The site on the Asp23/Gls24 family envelope stress response protein from Bacillota posed a mixed chemical problem. An antibody had to cover hydrophobic side chains and satisfy exposed strand backbone while accommodating the lysines, arginines and carboxylates around them.

The target sequence was: MPNKIISKDGTITITKDVIADIAGAATIECYGIVGMATQTLQDSLFQLIGTESLNKGISVKTKDDKISIDLYILVSYGTKISVVAQNIIENVRYKVEKLTGVGIEKINVIVQGVRTID

The starting antibody Fv was: VH: QVQLVQSGAEVKKPGASVKVSCRASGYSVYDNGLSWVRQAPGQGLEWMGWIMDGFKATDYSQKLQGRVTMTTDTSTNTVYMELRTLQSDDTAVYYCARTYLEITEEGIAPYINVWGQGTTVTVSS VL: DVVMTQSPLSLPVTLGQPASISCRSSQSLEFGDFDNYLNWFQQGPGQSPRRLIYKSSDRASGVPDRFSGSGSGTDFTLKISRVEAEDVGVYYCMQNLQSPPTFGGGTKVEIK

Folding the sequences together gives this model.
Amino acid sequence: MPNKIISKDGTITITKDVIADIAGAATIECYGIVGMATQTLQDSLFQLIGTESLNKGISVKTKDDKISIDLYILVSYGTKISVVAQNIIENVRYKVEKLTGVGIEKINVIVQGVRTID
Amino acid sequence: QVQLVQSGAEVKKPGASVKVSCRASGYSVYDNGLSWVRQAPGQGLEWMGWIMDGFKATDYSQKLQGRVTMTTDTSTNTVYMELRTLQSDDTAVYYCARTYLEITEEGIAPYINVWGQGTTVTVSS
Amino acid sequence: DVVMTQSPLSLPVTLGQPASISCRSSQSLEFGDFDNYLNWFQQGPGQSPRRLIYKSSDRASGVPDRFSGSGSGTDFTLKISRVEAEDVGVYYCMQNLQSPPTFGGGTKVEIK
């Protein structure tokens, strides 16, 4: 059962991790998603993130009791990115808000790459 | 690491076309896109457009609408930018740059992070 | 199109001293959330641009921490805490909130 206490003073790390875990699970269940990806560009390549570490492809930011979530994803070839991205945003918002009671101000989808699904 | 290597300098007459290539290494142009940005002599930077072939998507500057086409050859990991109906004010250095997209509920924000070395295109009669 | 105005146009600096560059947009670059869609690039003499800052204050990978970005809405600042010789060149801001992305006119930083 999620607790919805969010703090800027450093006790929030566990709460941000919970939000990220929920967001990751909600993302990978959407149609057209291959998985989460790392957010770094100096590695020249994103890395597909295993299901045990989905939160490494997610950045949770807080400002004035508001939350912004950045999702770094890999999508499947042949999908319309606008449709895939909106479905992810809707599902992540629904699941995070339902399970934590915390309102999400914004969800951003960063597409790191495209893969074929065999 | 990520590198973008562009084709060599071009000299063209007004009315001609130019096709500049940008070969990527360290990543697949299928996975990430490319922007093209040009810089006239002694001037600032002007965005021309981006291509994201994995999504079959492009966005071209309206200023250049109808004159620019961007294509991808994934077998050589190369993006091409063709600018048609050249005029003297198209004289510039043309840069390709690695591009990724941020998609929000309200729009698409393209980001540019790694730049090619530039290709000088001179249009003179 | 969103107009980006930089000041100053030319900024002579002394090595080891701070420098500050201003960028103003004709429209707010804060849209739909608490991010600001403002980027900074540096173009050294005879070189291609390189990204310094994105989202107004996020430093790109490999960029020294003497570079910092700040500001919101329509007013943004790039600061160099202690100028080094390799910091010379032209600095450009760019907005990526509205298509087309647009650049400022540039600020030339040169050693006095």
């Amino acid at each position: 059962m999620p607790n919805k206490i969010i703090s800027k003073d450093g006790t929030i790390t566990i709460t941000k991790d919970v939000i990220a875990d929920i967001a990751g699970a909600a993302t990978i269940e959407c149609y057209g998603i291959v998985g989460m990806a790392t957010q770094t560009l100096q590695d020249s390549l994103f890395q597909l993130i295993g299901t045990e570490s989905l939160n490494k492809g997610i950045s949770v930011k807080t400002k004035d009791d508001k939350i912004s979530i950045d999702l770094y994803i890999l999508v499947s070839y042949g999908t319309k990115i606008s449709v895939v991205a909106q479905n992810i945003i809707e599902n992540v918002r629904y699941k995070v808000e339902k399970l934590t009671g915390v309102g999400i101000e914004k969800i951003n989808v960063i597409v790191q790459g495209v893969r074929t699904i065999d | 690491q990520v590198q973008l290597v562009q084709s060599g300098a071009e000299v063209k007459k007004p009315g001609a076309s130019v096709k500049v290539s940008c070969r990527a290494s360290g990543y697949s142009v299928y996975d990430n896109g490319l922007s093209w940005v040009r810089q006239a002599p002694g001037q600032g930077l002007e965005w021309m457009g981006w291509i994201m072939d994995g999504f079959k998507a492009t966005d071209y500057s309206q200023k250049l609408q109808g004159r620019v086409t961007m294509t991808t050859d994934t077998s050589t990991n190369t993006v091409y930018m063709e600018l048609r109906t050249l005029q003297s004010d198209d004289t510039a250095v043309y840069y390709c740059a690695r591009t990724y997209l941020e998609i929000t509920e309200e729009g698409i924000a393209p980001y540019i992070n790694v730049w090619g070395q530039g290709t000088t295109v001179t249009v003179s009669s | 199109d969103v107009v980006m105005t930089q000041s100053p146009l030319s900024l002579p600096v002394t090595l080891g001293q701070p420098a500050s560059i201003s960028c103003r947009s004709s429209q707010s670059l804060e849209f739909g959330d608490f991010d600001n869609y403002l980027n900074w690039f540096q173009q050294g003499p005879g070189q291609s641009p390189r990204r310094l800052i994105y989202k107004s204050s996020d430093r790109a990978s490999g960029v020294p921490d003497r570079f910092s970005g700040s500001g919101s809405g329509t007013d943004f600042t790039l600061k160099i805490s202690r100028v080094e010789a390799e910091d010379v060149g032209v600095y450009y801001c760019m907005q990526n909130l509205q298509s087309p992305p647009t650049f400022g006119g540039g600020t030339k930083v040169e050693i006095k």

All structures and outcomes here were computed, with a predicted interface rather than an experiment deciding each verdict. Numbering is sequential along each chain and follows no antibody scheme. Binder residues are marked heavy or light, and the rest belong to the target. Each design was made from the best one so far, the baseline, and compared with it.

The first design was heavy K56->R/light D35->Y/light S61->R. Heavy K56 had packed against Y77 and hydrogen-bonded to it, and light S61 had rested on Q42. Light D35 had formed a salt bridge with K61 and a hydrogen bond to N108, close to the like charge of D70. Predicted affinity was lower. Heavy R56 kept the hydrogen bond without the packing, light R61 only grazed the target, and light Y35 hydrogen-bonded to S68, D70 and N108 while lying against K106 and N108. These gains perhaps failed to repay the lost salt bridge and packing, though no substitution could be blamed individually.

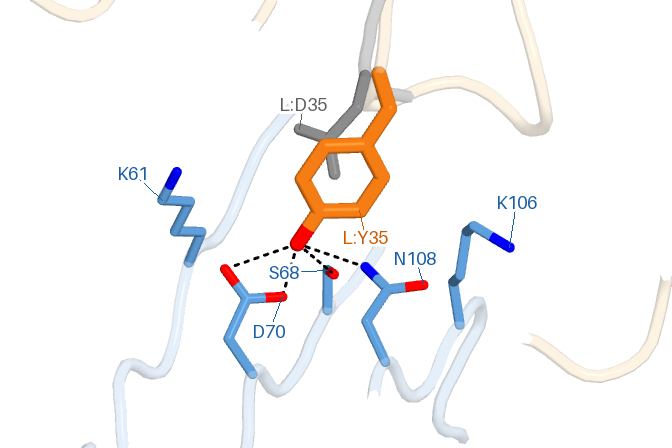
Light D35->Y is shown with target K61, S68, D70, K106 and N108, with the old side chain gray, the new one orange and the target's residues blue. Here and below, any dashes link polar atoms that lie close in one sampled model; the text follows the consensus of the predictions, so the two can differ.

Light D33->G removed a CDR-L1 carboxylate that had only brushed E105. Computed binding was essentially unchanged, and the starting Fv remained the baseline. The glycine backbone hydrogen-bonded to K63 while heavy Y100 lost its packing on L41, possibly an even trade.

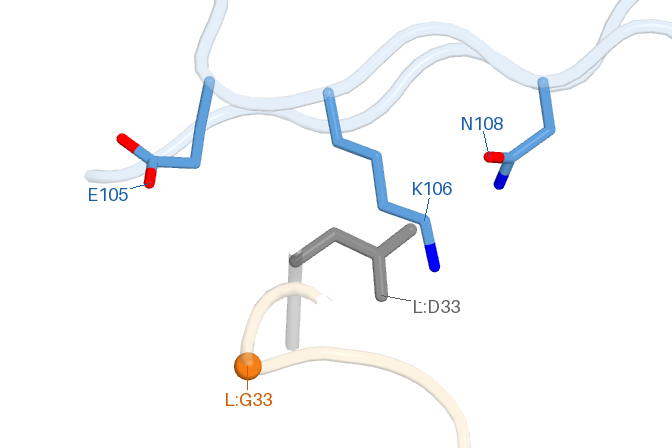
Light D33->G is shown near target E105, K106 and N108.

Heavy S28->I replaced a CDR-H1 serine that had made no lasting contact with the target. The substitution was computed to be favorable and entered the baseline. The isoleucine found no steady partner either, while heavy Y30 lost V114, heavy D31 lost F46, and heavy N32 lost its hydrogen bond to the Q112 backbone. The contacts did not explain the gain.

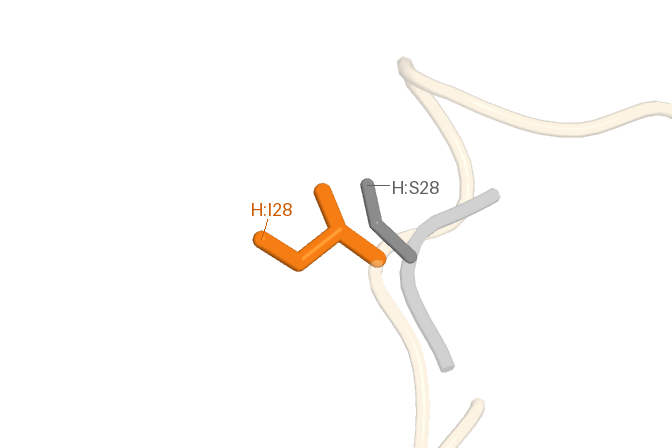
Heavy S28->I is shown with no target residue close enough to be drawn.

Next door, heavy V29->F enlarged another residue with no consistent target contact. Computed binding went up, and this substitution was carried forward too. The phenylalanine did not engage the target itself, but heavy Y30 regained V114, and heavy D31 now packed against G113 and hydrogen-bonded to the V114 backbone. The larger side chain may have braced CDR-H1 in a shape that presented its neighbors better.

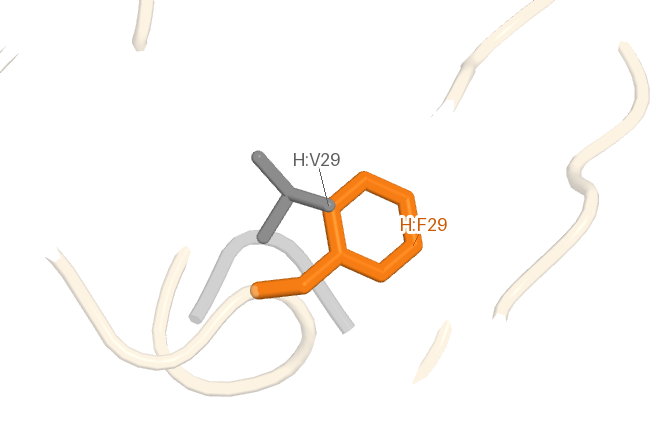
Heavy V29->F is shown without target residues, none being near enough to draw.

The next design combined heavy Y27->S/heavy G54->M/light F34->S. Heavy Y27 had lacked a steady partner, while heavy G54 had made a backbone-to-backbone hydrogen bond with G78. Light F34 had nestled against K61, T62, K63, K66, I67, S68 and E105. Predicted affinity was far lower, and the complex could not be modelled reliably enough to assign new contacts. Serine would have left much of the phenylalanine's patch bare, and methionine might have strained a backbone shape suited to glycine, but the effects could not be separated.

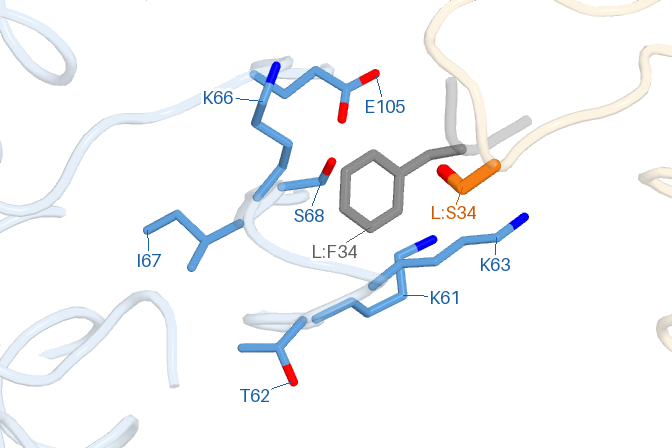
Light F34->S is shown with target K61, T62, K63, K66, I67, S68 and E105.

Light F34->Y, made alone, added a hydroxyl to the ring covering that lysine-rich patch. This design was expected to be a weaker binder. The tyrosine hydrogen-bonded to D64 but retained packing only on K63. Satisfying the hydroxyl probably drew the ring out of its broad seat.

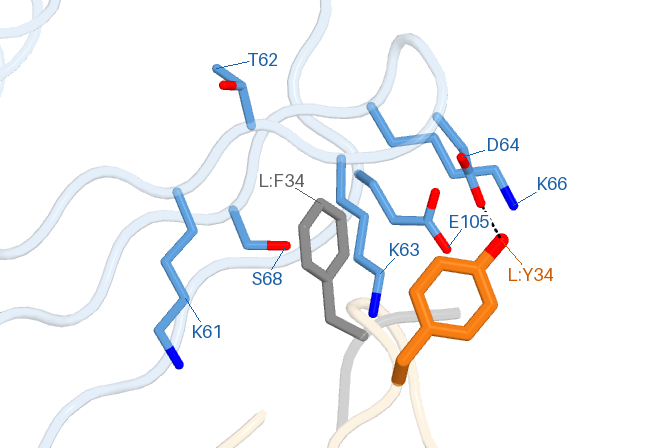
Light F34->Y is shown among target K61, T62, K63, D64, K66, S68 and E105.

In CDR-H2, heavy F55->W enlarged a ring that had sat among V75, I81, V111 and V114. Computed binding went down. The tryptophan kept I81 and V111 but lost V75 and V114, which suggested that the indole was too bulky to settle into this hydrophobic cluster as the phenyl ring had.

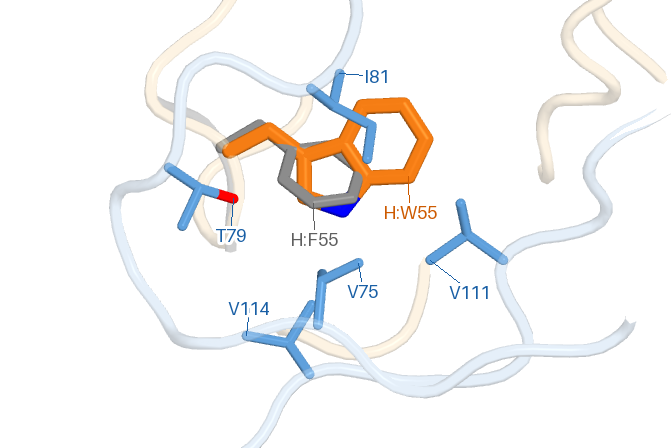
Heavy F55->W is shown with target V75, T79, I81, V111 and V114.

Heavy Y27->T/heavy Y30->F/heavy E105->L altered CDR-H1 and CDR-H3 together. Heavy Y27 had held no stable contact, heavy Y30 had leaned on Y77 and V114, and heavy E105 had packed against I89 while forming a salt bridge with R93. The combination was computed to be unfavorable. Heavy T27 remained unengaged, heavy F30 moved onto R115, and heavy L105 touched Q86 and I89 but could not pair with R93. Heavy D31 also lost G113 and V114. The missing charge pair, the rearranged CDR-H1 or both could have been responsible.

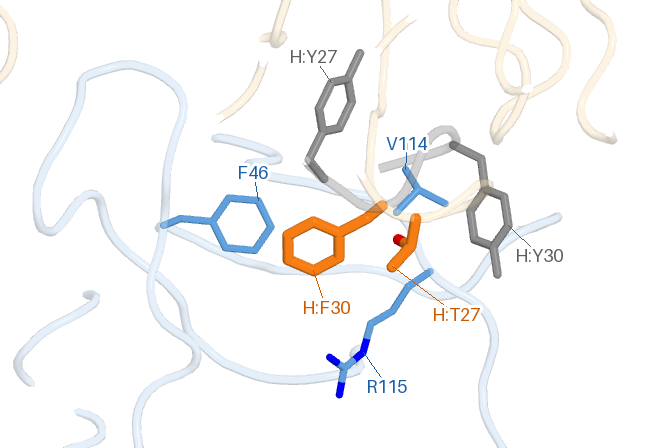
Heavy Y30->F and heavy Y27->T are shown with target F46, V114 and R115, the old binder laid onto the new pose.

Heavy E102->P replaced a CDR-H3 residue that had lain against N108 and I110. Computed binding went down sharply, and no trustworthy arrangement of the complex emerged. In the starting Fv, the flanking heavy L101 and heavy I103 had paired their backbones with V111 and V109. Proline restricts backbone angles and lacks an amide hydrogen, so it likely disrupted this strand-like stretch.

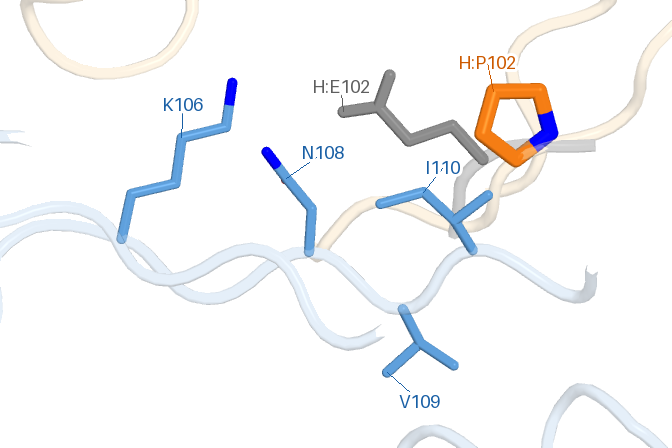
Heavy E102->P is shown beside target K106, N108, V109 and I110.

Light F34->W put a larger ring in place of the one spanning K61 to K63, K66 to S68 and E105. Predicted affinity was lower. The tryptophan kept those partners, reached K106 and hydrogen-bonded to E105. Around it, however, light F31 lost a backbone hydrogen bond to K106, light D33 its salt bridge with K66, and light D35 its hydrogen bond to N108. Of the residues tried here, phenylalanine seemed best able to cover the patch without disturbing the loop.

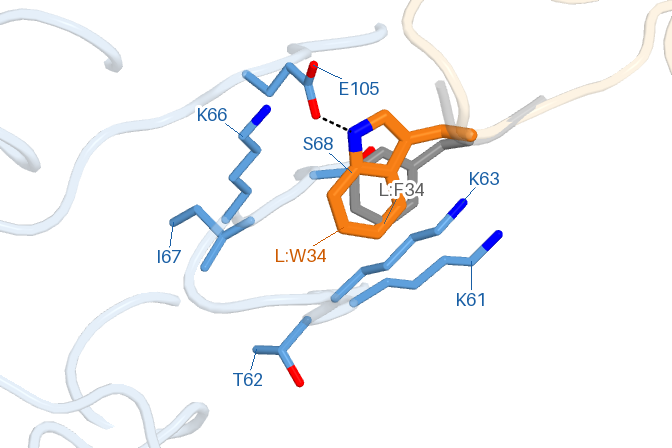
Light F34->W is shown against target K61, T62, K63, K66, I67, S68 and E105.

Light S61->L exchanged the CDR-L2 serine resting on Q42 for a hydrophobic side chain. Predicted affinity stayed about level, and the serine was retained. The leucine made no persistent contact, and light F31 lost its backbone hydrogen bond to K106. Neither lost interaction appeared to contribute much.

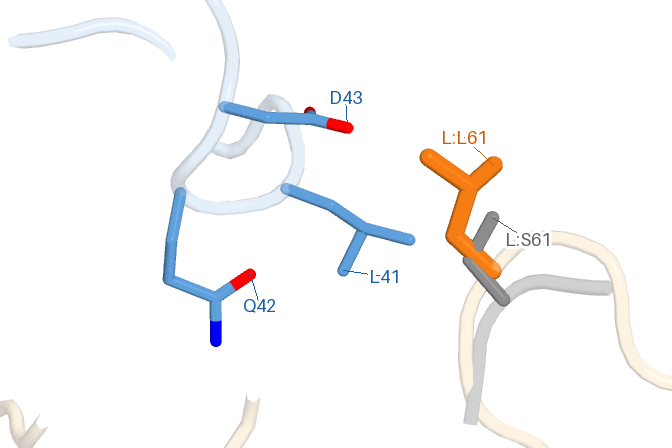
Light S61->L is shown near target L41, Q42 and D43.

Heavy T104->N/heavy P110->L/heavy N113->D lay entirely within CDR-H3. Heavy T104 had hydrogen-bonded through its backbone to Q86, heavy P110 had lacked a regular contact, and heavy N113 had just skimmed Q42. This design was expected to be a stronger binder and became the baseline. Heavy N104 kept the bond to Q86, and the other new residues had no steady partners. Light D35 no longer sat near the like charge of D70, although it lost its hydrogen bond to N108, as light F31 did its bond to K106. Reduced repulsion or a more relaxed CDR-H3 might have helped, but no single substitution could be credited.

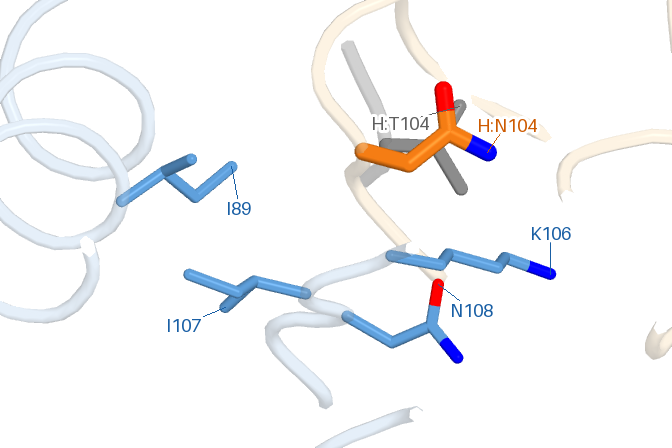
Heavy T104->N is shown with target I89, K106, I107 and N108.

Heavy D31->G removed a side chain that had packed against G113, hydrogen-bonded to the V114 backbone and formed a salt bridge with R115. The substitution was computed to be unfavorable. Glycine kept none of these contacts, heavy Y30 came away from Y77 and V114, and heavy E102 lost a hydrogen bond to N108. The aspartate probably anchored CDR-H1 as well as matching the arginine's charge.

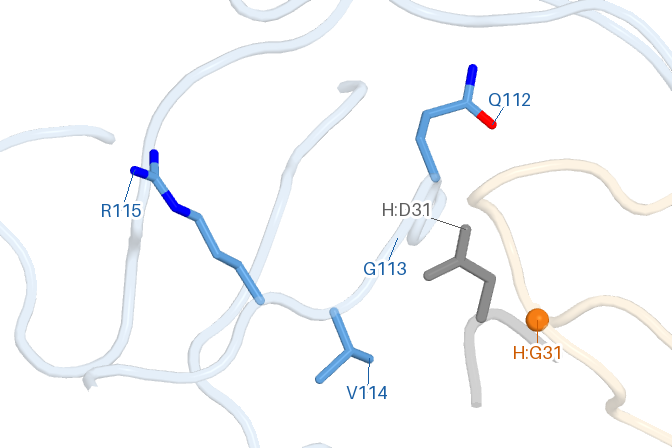
Heavy D31->G is shown beside target Q112, G113, V114 and R115.

Light F31->I swapped a ring lying against K106 for a branched aliphatic side chain. Computed binding hardly moved, so the baseline stood. Isoleucine also packed against K106. Hydrogen bonds appeared from the light D33 backbone to E105 and from light D35 to N108, while heavy E102 lost its own to N108. Nonpolar contact with the lysine apparently sufficed without an aromatic ring.

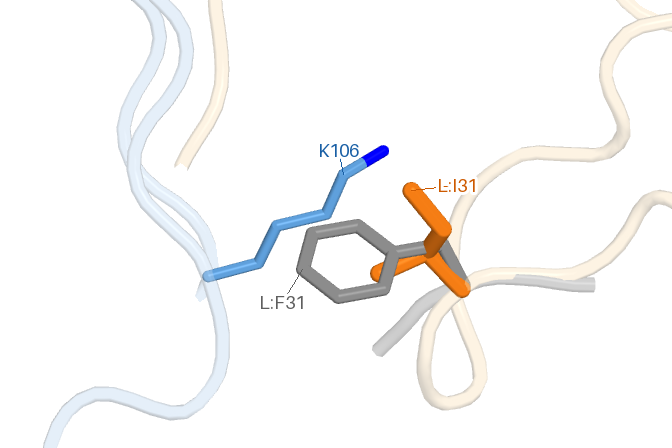
Light F31->I is shown next to target K106.

Light Y37->D placed a carboxylate where a tyrosine had hydrogen-bonded to K106. Predicted affinity was much lower. The aspartate formed no stable contact, and the antibody shifted on the target. Despite its complementary charge, it was probably too short to reach the lysine, and losing the ring may have removed support from nearby loops.

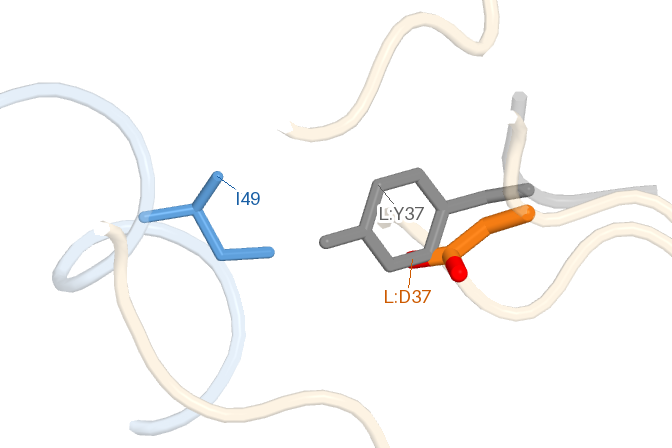
Light Y37->D is shown with target I49, the old binder laid onto the new pose.

The best design overall carried heavy S28->I/heavy V29->F/heavy T104->N/heavy P110->L/heavy N113->D, with the light chain unchanged. Its predicted affinity was far higher than that of the starting Fv, and in its confidently modelled interface heavy I28 rested against L45.

Its sequence was: VH: QVQLVQSGAEVKKPGASVKVSCRASGYIFYDNGLSWVRQAPGQGLEWMGWIMDGFKATDYSQKLQGRVTMTTDTSTNTVYMELRTLQSDDTAVYYCARTYLEINEEGIALYIDVWGQGTTVTVSS VL: DVVMTQSPLSLPVTLGQPASISCRSSQSLEFGDFDNYLNWFQQGPGQSPRRLIYKSSDRASGVPDRFSGSGSGTDFTLKISRVEAEDVGVYYCMQNLQSPPTFGGGTKVEIK

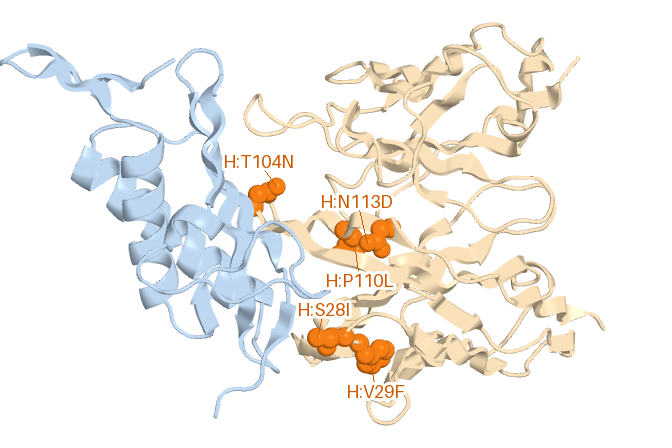
The whole final complex is shown with the target pale blue, the binder pale orange and the side chains that differ from the start as orange spheres.

Taken together, the predictions favored phenylalanine at heavy 55, against V75, I81, V111 and V114, and at light 34, on the strand surface around K61 and K63. They favored aspartate at heavy 31 for R115 and the V114 backbone, and tyrosine at light 37 for K106, while light 31 accepted either hydrophobic residue tried. The best model also retained backbone pairing from heavy G54 to G78 and heavy I103 to V109, heavy Y30 and heavy K56 on Y77, and the heavy E105 salt bridge with R93, though none of these was tested alone. The computed gains came from CDR-H1 and CDR-H3 positions with little direct side-chain contact, possibly through loop shape. The predictions argued against enlarging either anchoring phenylalanine, adding a hydroxyl at light 34, putting proline at heavy 102, or shortening heavy D31 or light Y37.